# Mutating a minibinder against L-threonylcarbamoyladenylate synthase

The target was bacterial L-threonylcarbamoyladenylate synthase.

Target sequence: MKKRQNASLVDNLGGAADENIGLAVQTLIAGGIVAFPTETCYGLAVDPFNEQALAKLFQAKNRPADRPVLLLINTISQLESLVTHIPEIYSPLIERFWPGPLTLIFPARPGLSPLVTGGTGTVGVRISPHPVAQALGEAFGSAMTATSANISGQPPARSAAQIRSVFDAMVDVVLNGGMTPAGLCSTIVSESGGTLQLVRSGVINLAEFGLVRETASFRK

Starting binder: MSRLEERREYFREQREFEKKMEKKYPLLAEEDPDLQSEEEIEEVRKYVEDFREFYRSFWRRVRRRRR

Structure prediction before any mutation:
Amino acid sequence: MKKRQNASLVDNLGGAADENIGLAVQTLIAGGIVAFPTETCYGLAVDPFNEQALAKLFQAKNRPADRPVLLLINTISQLESLVTHIPEIYSPLIERFWPGPLTLIFPARPGLSPLVTGGTGTVGVRISPHPVAQALGEAFGSAMTATSANISGQPPARSAAQIRSVFDAMVDVVLNGGMTPAGLCSTIVSESGGTLQLVRSGVINLAEFGLVRETASFRK
Amino acid sequence: MSRLEERREYFREQREFEKKMEKKYPLLAEEDPDLQSEEEIEEVRKYVEDFREFYRSFWRRVRRRRR
Repeated sequence: MKKRQNASLVDNLGGAADENIGLAVQTLIAGGIVAFPTETCYGLAVDPFNEQALAKLFQAKNRPADRPVLLLINTISQLESLVTHIPEIYSPLIERFWPGPLTLIFPARPGLSPLVTGGTGTVGVRISPHPVAQALGEAFGSAMTATSANISGQPPARSAAQIRSVFDAMVDVVLNGGMTPAGLCSTIVSESGGTLQLVRSGVINLAEFGLVRETASFRK
Repeated sequence: MSRLEERREYFREQREFEKKMEKKYPLLAEEDPDLQSEEEIEEVRKYVEDFREFYRSFWRRVRRRRR
């Protein structure tokens, strides 16, 4: 109950948003964890090219090391540093759903951390339309992680207050964007052999693309 | 208009958008951590689609001002 009163009095993103973004970027550069809102759930960001930051993130979430972590980008061109190619079958999905709550699984470039790829040789990526996520990603200038703001097995936090309650000092900065609508997360789709597969049901219903049944390989 | 001013405008419009969404989707305004019904899930999906349209509309207006 008597939690440390830190910058909670600046949780209004209105007039202070630029200063909070600057602090968050410095936190990412230093290997810290930033919580930020999206149009679906709050996410946890670290620099995905900083192994110590990734390890810190996995410890904070009590996440098994073999679970992949999704990435957010701001622009399609940022895929060049993350993926070996973009399957052509993704083009209509990207055009229709990005920015939006669709995560696409790509073949990963060598050099991405096993904590990001989950040892699968792949990486999940999306673009979010949320103003805070866009401002953070633009100012940081690189991909960032976007795993849900929860300890493994628990529902995702929907507000800055819930994030502070769950994570306390383990998250270094919380960018308050108000309450997210629910714990329902992005839909995840992969490609194999020229066909699409539903990896995780989420906010977007993809039945018109024949994607109604999840593959058994994706857990949690 | 500078990139910073566009970002501030987007934050302001997003706050107004959220006020409208609280009225439009009353099931989502509750602090219940779990979705329990198809009606609540459906409101989440409609909210997210409205968010995507808000995004498109805002940036369309910004692009028209730039030419």

All structures and effects on binding described here were computed by a prediction model, not measured at the bench.

## 1. E40Y

When E40Y was introduced into the starting binder, our baseline, the predicted complex was far weaker. E40, in the binder's second helix, had no stable target contact, and the variant could not be placed reliably, so the contacts offered no explanation.

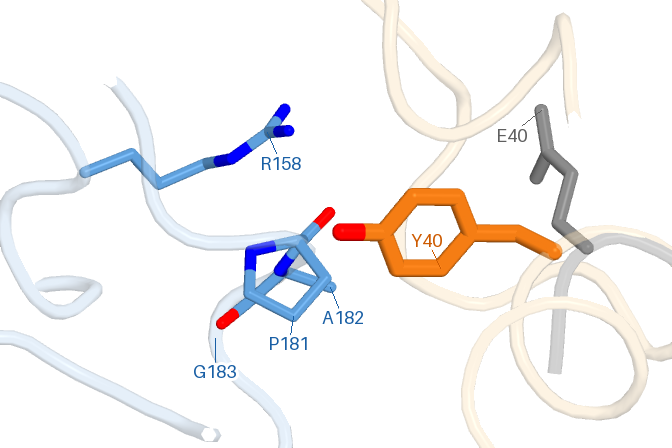
E40Y overlaid on the earlier pose, with the old side chain gray, the new one orange, and target R158 and P181–G183 blue. Dashes in these pictures mark polar contacts in a single prediction; a bond that most other predictions lack is treated as absent in the text.

## 2. R7I and Y55W

The modelled interface for R7I with Y55W was far worse than the baseline's. In the binder's first helix, R7 had paired with target D18 and touched A135, while Y55 in the second lay against target P99 and P129. No dependable pose emerged, and neither mutation could be blamed individually.

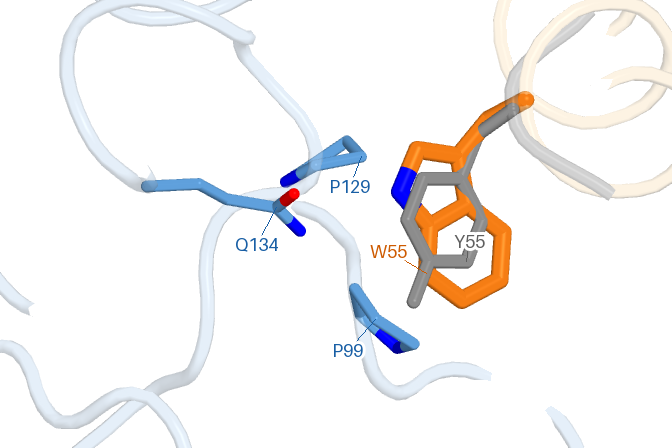
Y55W overlaid on the earlier pose, with target P99, P129 and Q134.

## 3. L28D and P33E

Carrying L28D and P33E, the binder was severely impaired in predicted binding. In its loop, the L28 backbone had hydrogen-bonded to target R158, and P33 had grazed target P155. The variant's placement was uncertain; perhaps the mutations changed the loop's preferred shape.

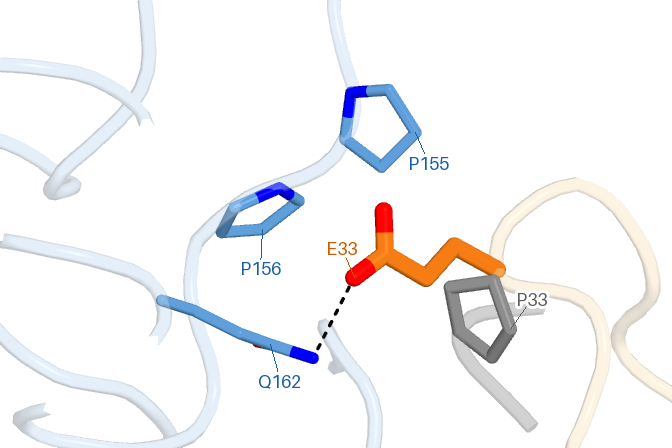
P33E with target P155, P156 and Q162.

## 4. Y10R

Following Y10R, the modelled complex was much less stable, with no convincing pose. Binder Y10, on the first helix, had rested on target P131 and hydrogen-bonded to the P129 backbone. Flexible, charged arginine probably could not replace that combination of ring and hydroxyl.

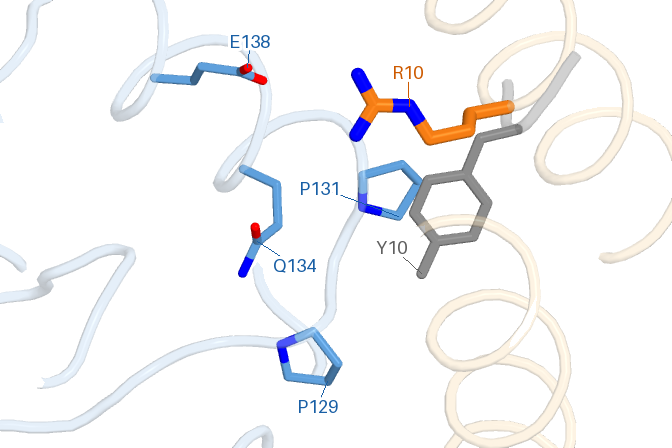
Y10R with target P129, P131, Q134 and E138.

## 5. E30M and R56L

When E30M and R56L were introduced, predicted binding fell sharply. Binder E30, in the loop, had held target R158 through its backbone, which methionine could also do, and second-helix R56 had no consistent partner. Without a trustworthy pose, the loss remained unexplained.

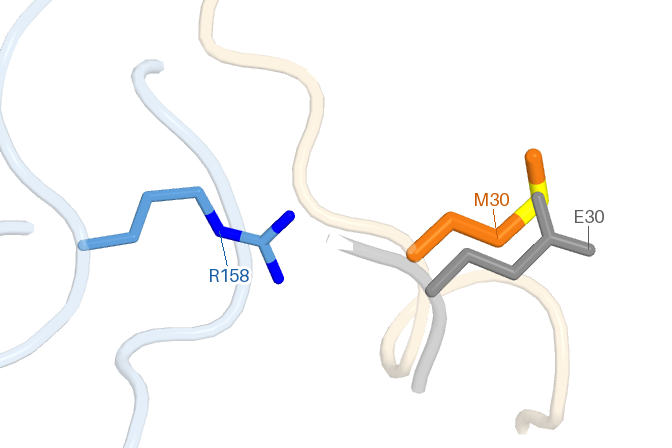
E30M overlaid on the earlier pose, with target R158.

## 6. R7M and Q36D

The computed interface for R7M with Q36D was much poorer, leaving the starting design as the baseline. Methionine could not keep binder R7's salt bridge to target D18, while Q36 in the binder's loop had no lasting contact. The variant found no clear placement, and the cause stayed open.

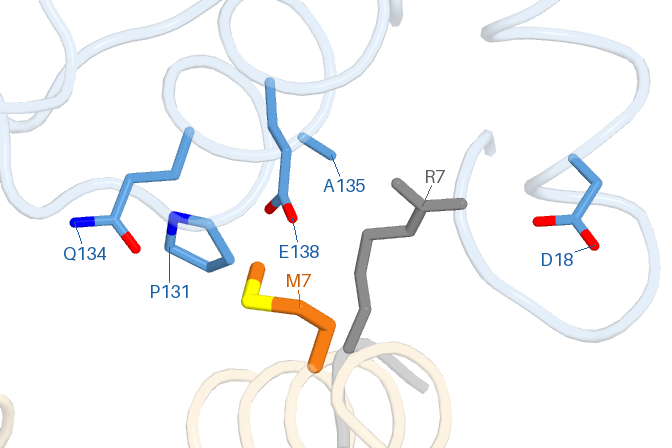
R7M with target D18, A135 and E138.

## 7. Q14H and L35M

Carrying Q14H and L35M, the binder was greatly improved in predicted binding and became the baseline. On the first helix, Q14 had touched target P131, whereas H14 lay against both H130 and P131, plausibly because a ring offered more packing surface. In the loop, L35 had brushed target A182, and M35 made no persistent contact.

Elsewhere, binder R56 gained a hydrogen bond to the target's R96 backbone, while binder R7 lost its bridge to target D18 and binder R52 its bond to the target's P99 backbone. Neither mutation was tested alone.

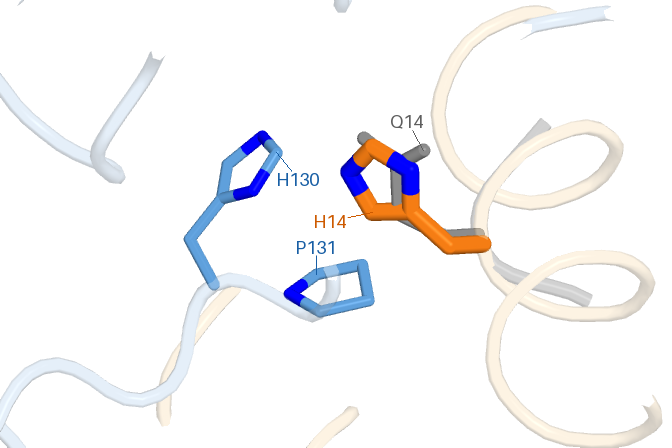
Q14H with target H130 and P131.

## 8. Y47R

Following Y47R, the predicted complex was far less stable than the new baseline and lacked a reliable pose. Binder Y47, on the second helix, had covered target P181, a nonpolar ring that presumably suited an aromatic neighbour better than a charged one.

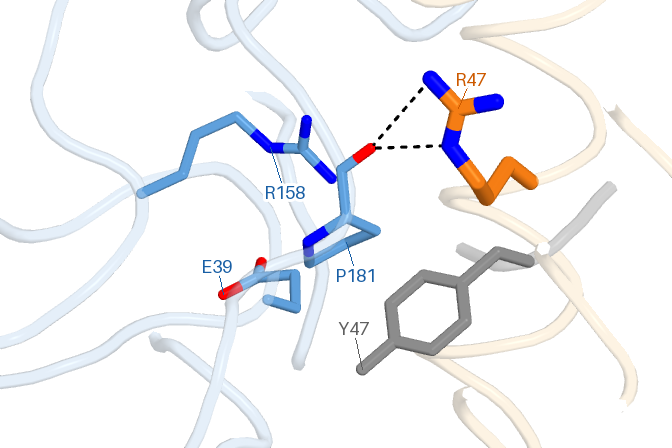
Y47R with target E39, R158 and P181.

## 9. R7M and R52Q

When R7M and R52Q were introduced, the modelled complex was tighter, and both were kept. Binder M7 retained the packing on target A135 but gave up the salt bridge that R7 had by then formed with target E138. On the second helix, Q52 preserved the hydrogen bond to the target's R96 backbone while shedding contacts with F97, G100 and P101.

These losses did not explain the gain. R7M had also fared badly alongside Q36D, so the accompanying mutation or the background apparently mattered.

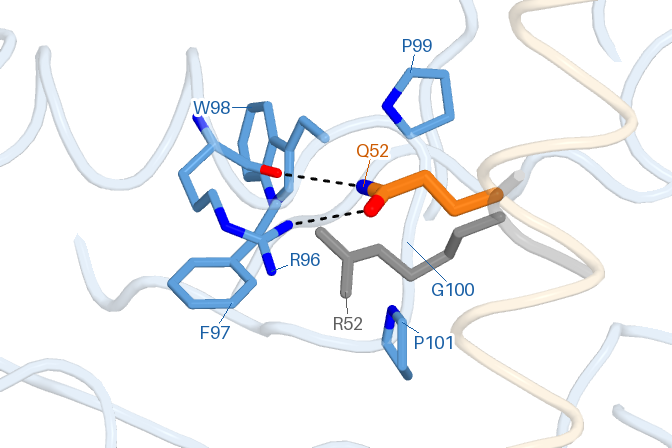
R52Q with target R96–P101.

## 10. F11M and Y55R

The predicted interface for F11M with Y55R was far worse than the baseline's. On the first helix, M11 kept F11's contacts with target A17, P131 and A135 but lost V132. Binder R55 still met target P99 and P129, and binder M7 picked up target Q134. However, binder Q52 and R56 lost their hydrogen bonds to the target backbone around R96, suggesting that one or both aromatic rings helped seat the helices.

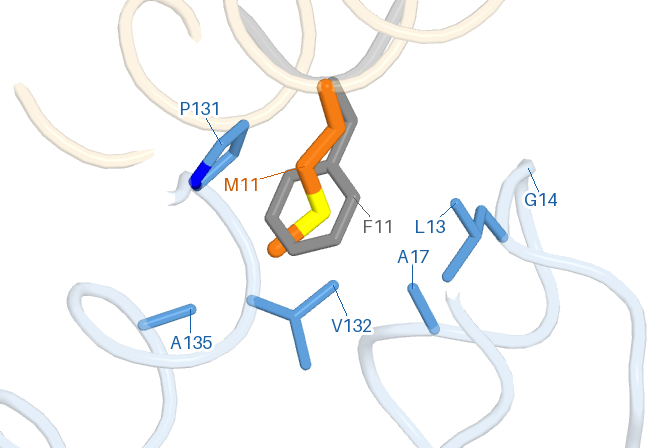
F11M with target A17, P131, V132 and A135.

## 11. E30D and E31W

Carrying E30D and E31W, the binder was expected to bind much more weakly. In its loop, D30 only skimmed target R158, without the former backbone hydrogen bond. Binder W31 lay against target R158 and G183, whereas E31 had met M179. The binder adopted a different pose, suggesting that this loop influenced the whole docking arrangement.

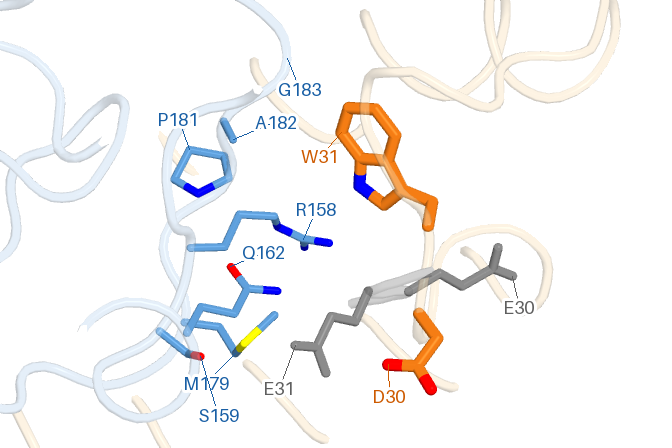
E30D and E31W with target R158, M179 and G183.

## 12. I41D and R56W

Following I41D and R56W, the computed complex was far less stable. On the second helix, D41 lost isoleucine's hydrophobic contact with target L184. Binder W56 merely grazed target P99, whereas arginine had hydrogen-bonded to the E95 and R96 backbone. Either loss could have been costly.

The pose shifted too: binder F11 left target P131 and A135, and binder Y10 switched its hydrogen bond from target P129 to H130. New packing by binder R3 and M7 did not compensate.

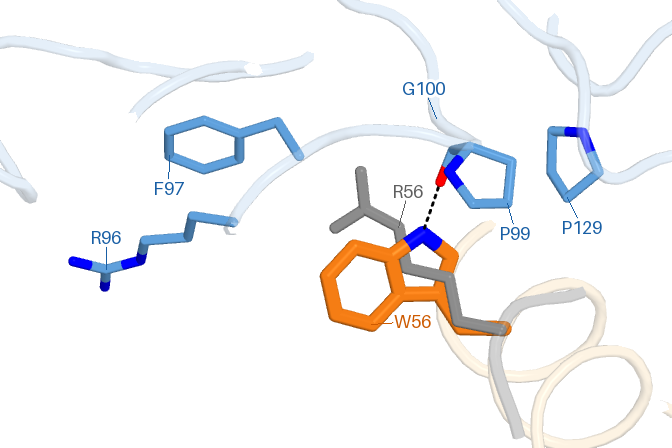
R56W with target R96, F97 and P99, the old binder overlaid on the new pose.

## 13. E40Y

When E40Y was introduced into the current baseline, the predicted complex was tighter, and the mutation was carried forward. Where glutamate had been unengaged, binder Y40 hydrogen-bonded to target R158 and the P181 backbone. Binder M35 also settled against target R158, A182 and G183.

The same mutation had been very damaging in the first variant. The intervening changes, possibly L35M, seemed to have created a setting in which tyrosine could contribute.

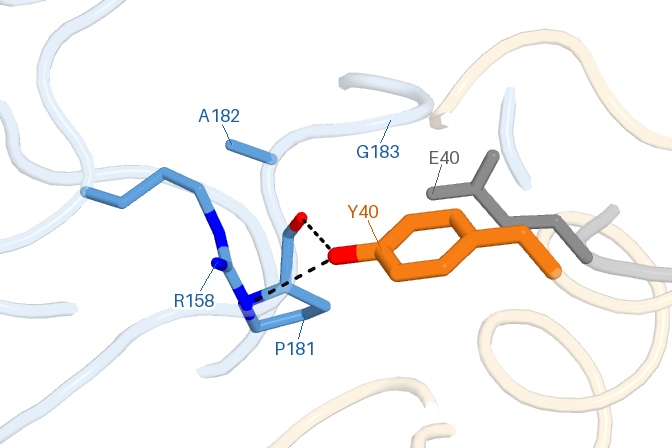
E40Y with target R158 and P181–G183.

## 14. Y10W and R15S

The modelled interface for Y10W with R15S was worse than the updated baseline's. Binder W10 stayed on target P131 but hydrogen-bonded to Q134 instead of the P129 backbone. First-helix position 15 had no regular target contact before or after. The exchanged bond was a plausible cause, though an indirect effect of serine remained possible.

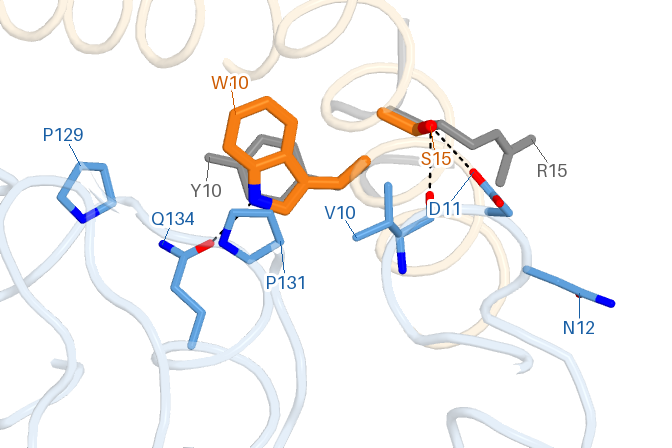
Y10W and R15S with target V10–N12, P129, P131 and Q134.

## 15. V48S and F51A

Carrying V48S and F51A, the binder was greatly impaired in predicted binding. On the second helix, S48 kept valine's contact with target V203 but lost P101, and binder A51 lost all of phenylalanine's packing against target E39 and P129–H130–P131. Binder Y55 reached target E39 and H130, but other contacts broke, including binder R8's salt bridge to target D18. The smaller side chains probably left the interface underpacked.

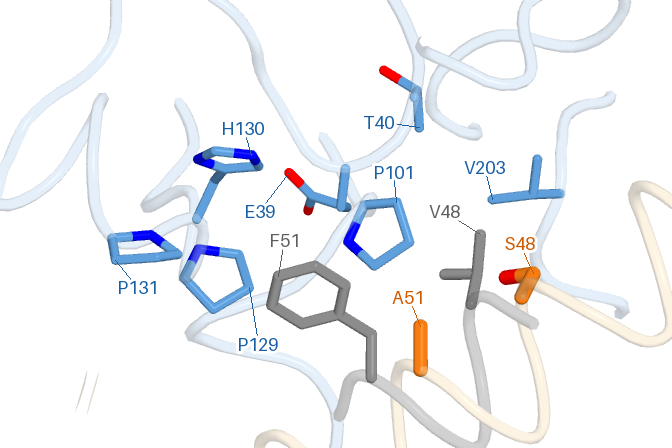
V48S and F51A with target E39, P101, P129–P131 and V203.

## The final design and what the predictions favored

The best design combined R7M, Q14H, L35M, E40Y and R52Q. It had a confidently modelled interface and far better predicted binding than the start.

Final binder: MSRLEEMREYFREHREFEKKMEKKYPLLAEEDPDMQSEEYIEEVRKYVEDFQEFYRSFWRRVRRRRR

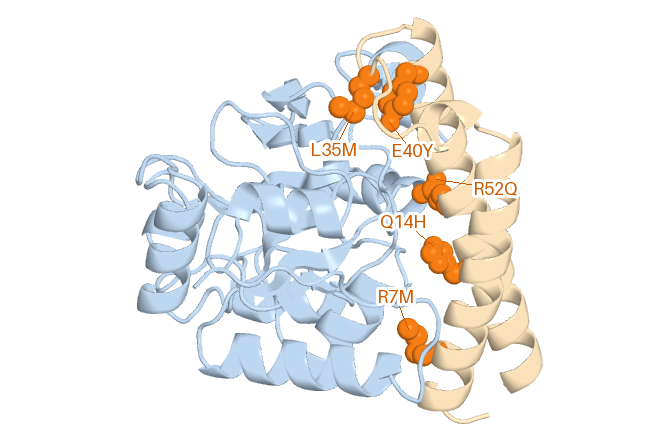
The final complex, with the target pale blue, the binder pale orange and mutated side chains as orange spheres.

The predictions favored rings around the target's P129–V132 stretch, supplied by binder Y10, F11, H14, F51 and Y55, with Y10 also bonding to the target backbone. Hydrophobic binder I41, Y47 and V48 extended the packing to target L184, P181 and P101/V203, respectively.

Among polar contacts, binder R3 and R8 paired with target E138 and D18. Hydrogen-bond donors at binder R45, Q52 and R56 engaged the target backbone, in the final model at G202/V203, F97/P99 and R96. Target R158 was held by the binder's backbone at L28 and E30, together with M35 and Y40.

The models disfavored replacing interface tyrosines with arginine, as well as variants that shrank hydrophobic contacts or altered binder positions 28–33, although most of that evidence came from paired mutations. They favored tyrosine at binder position 40 only once other positions had changed.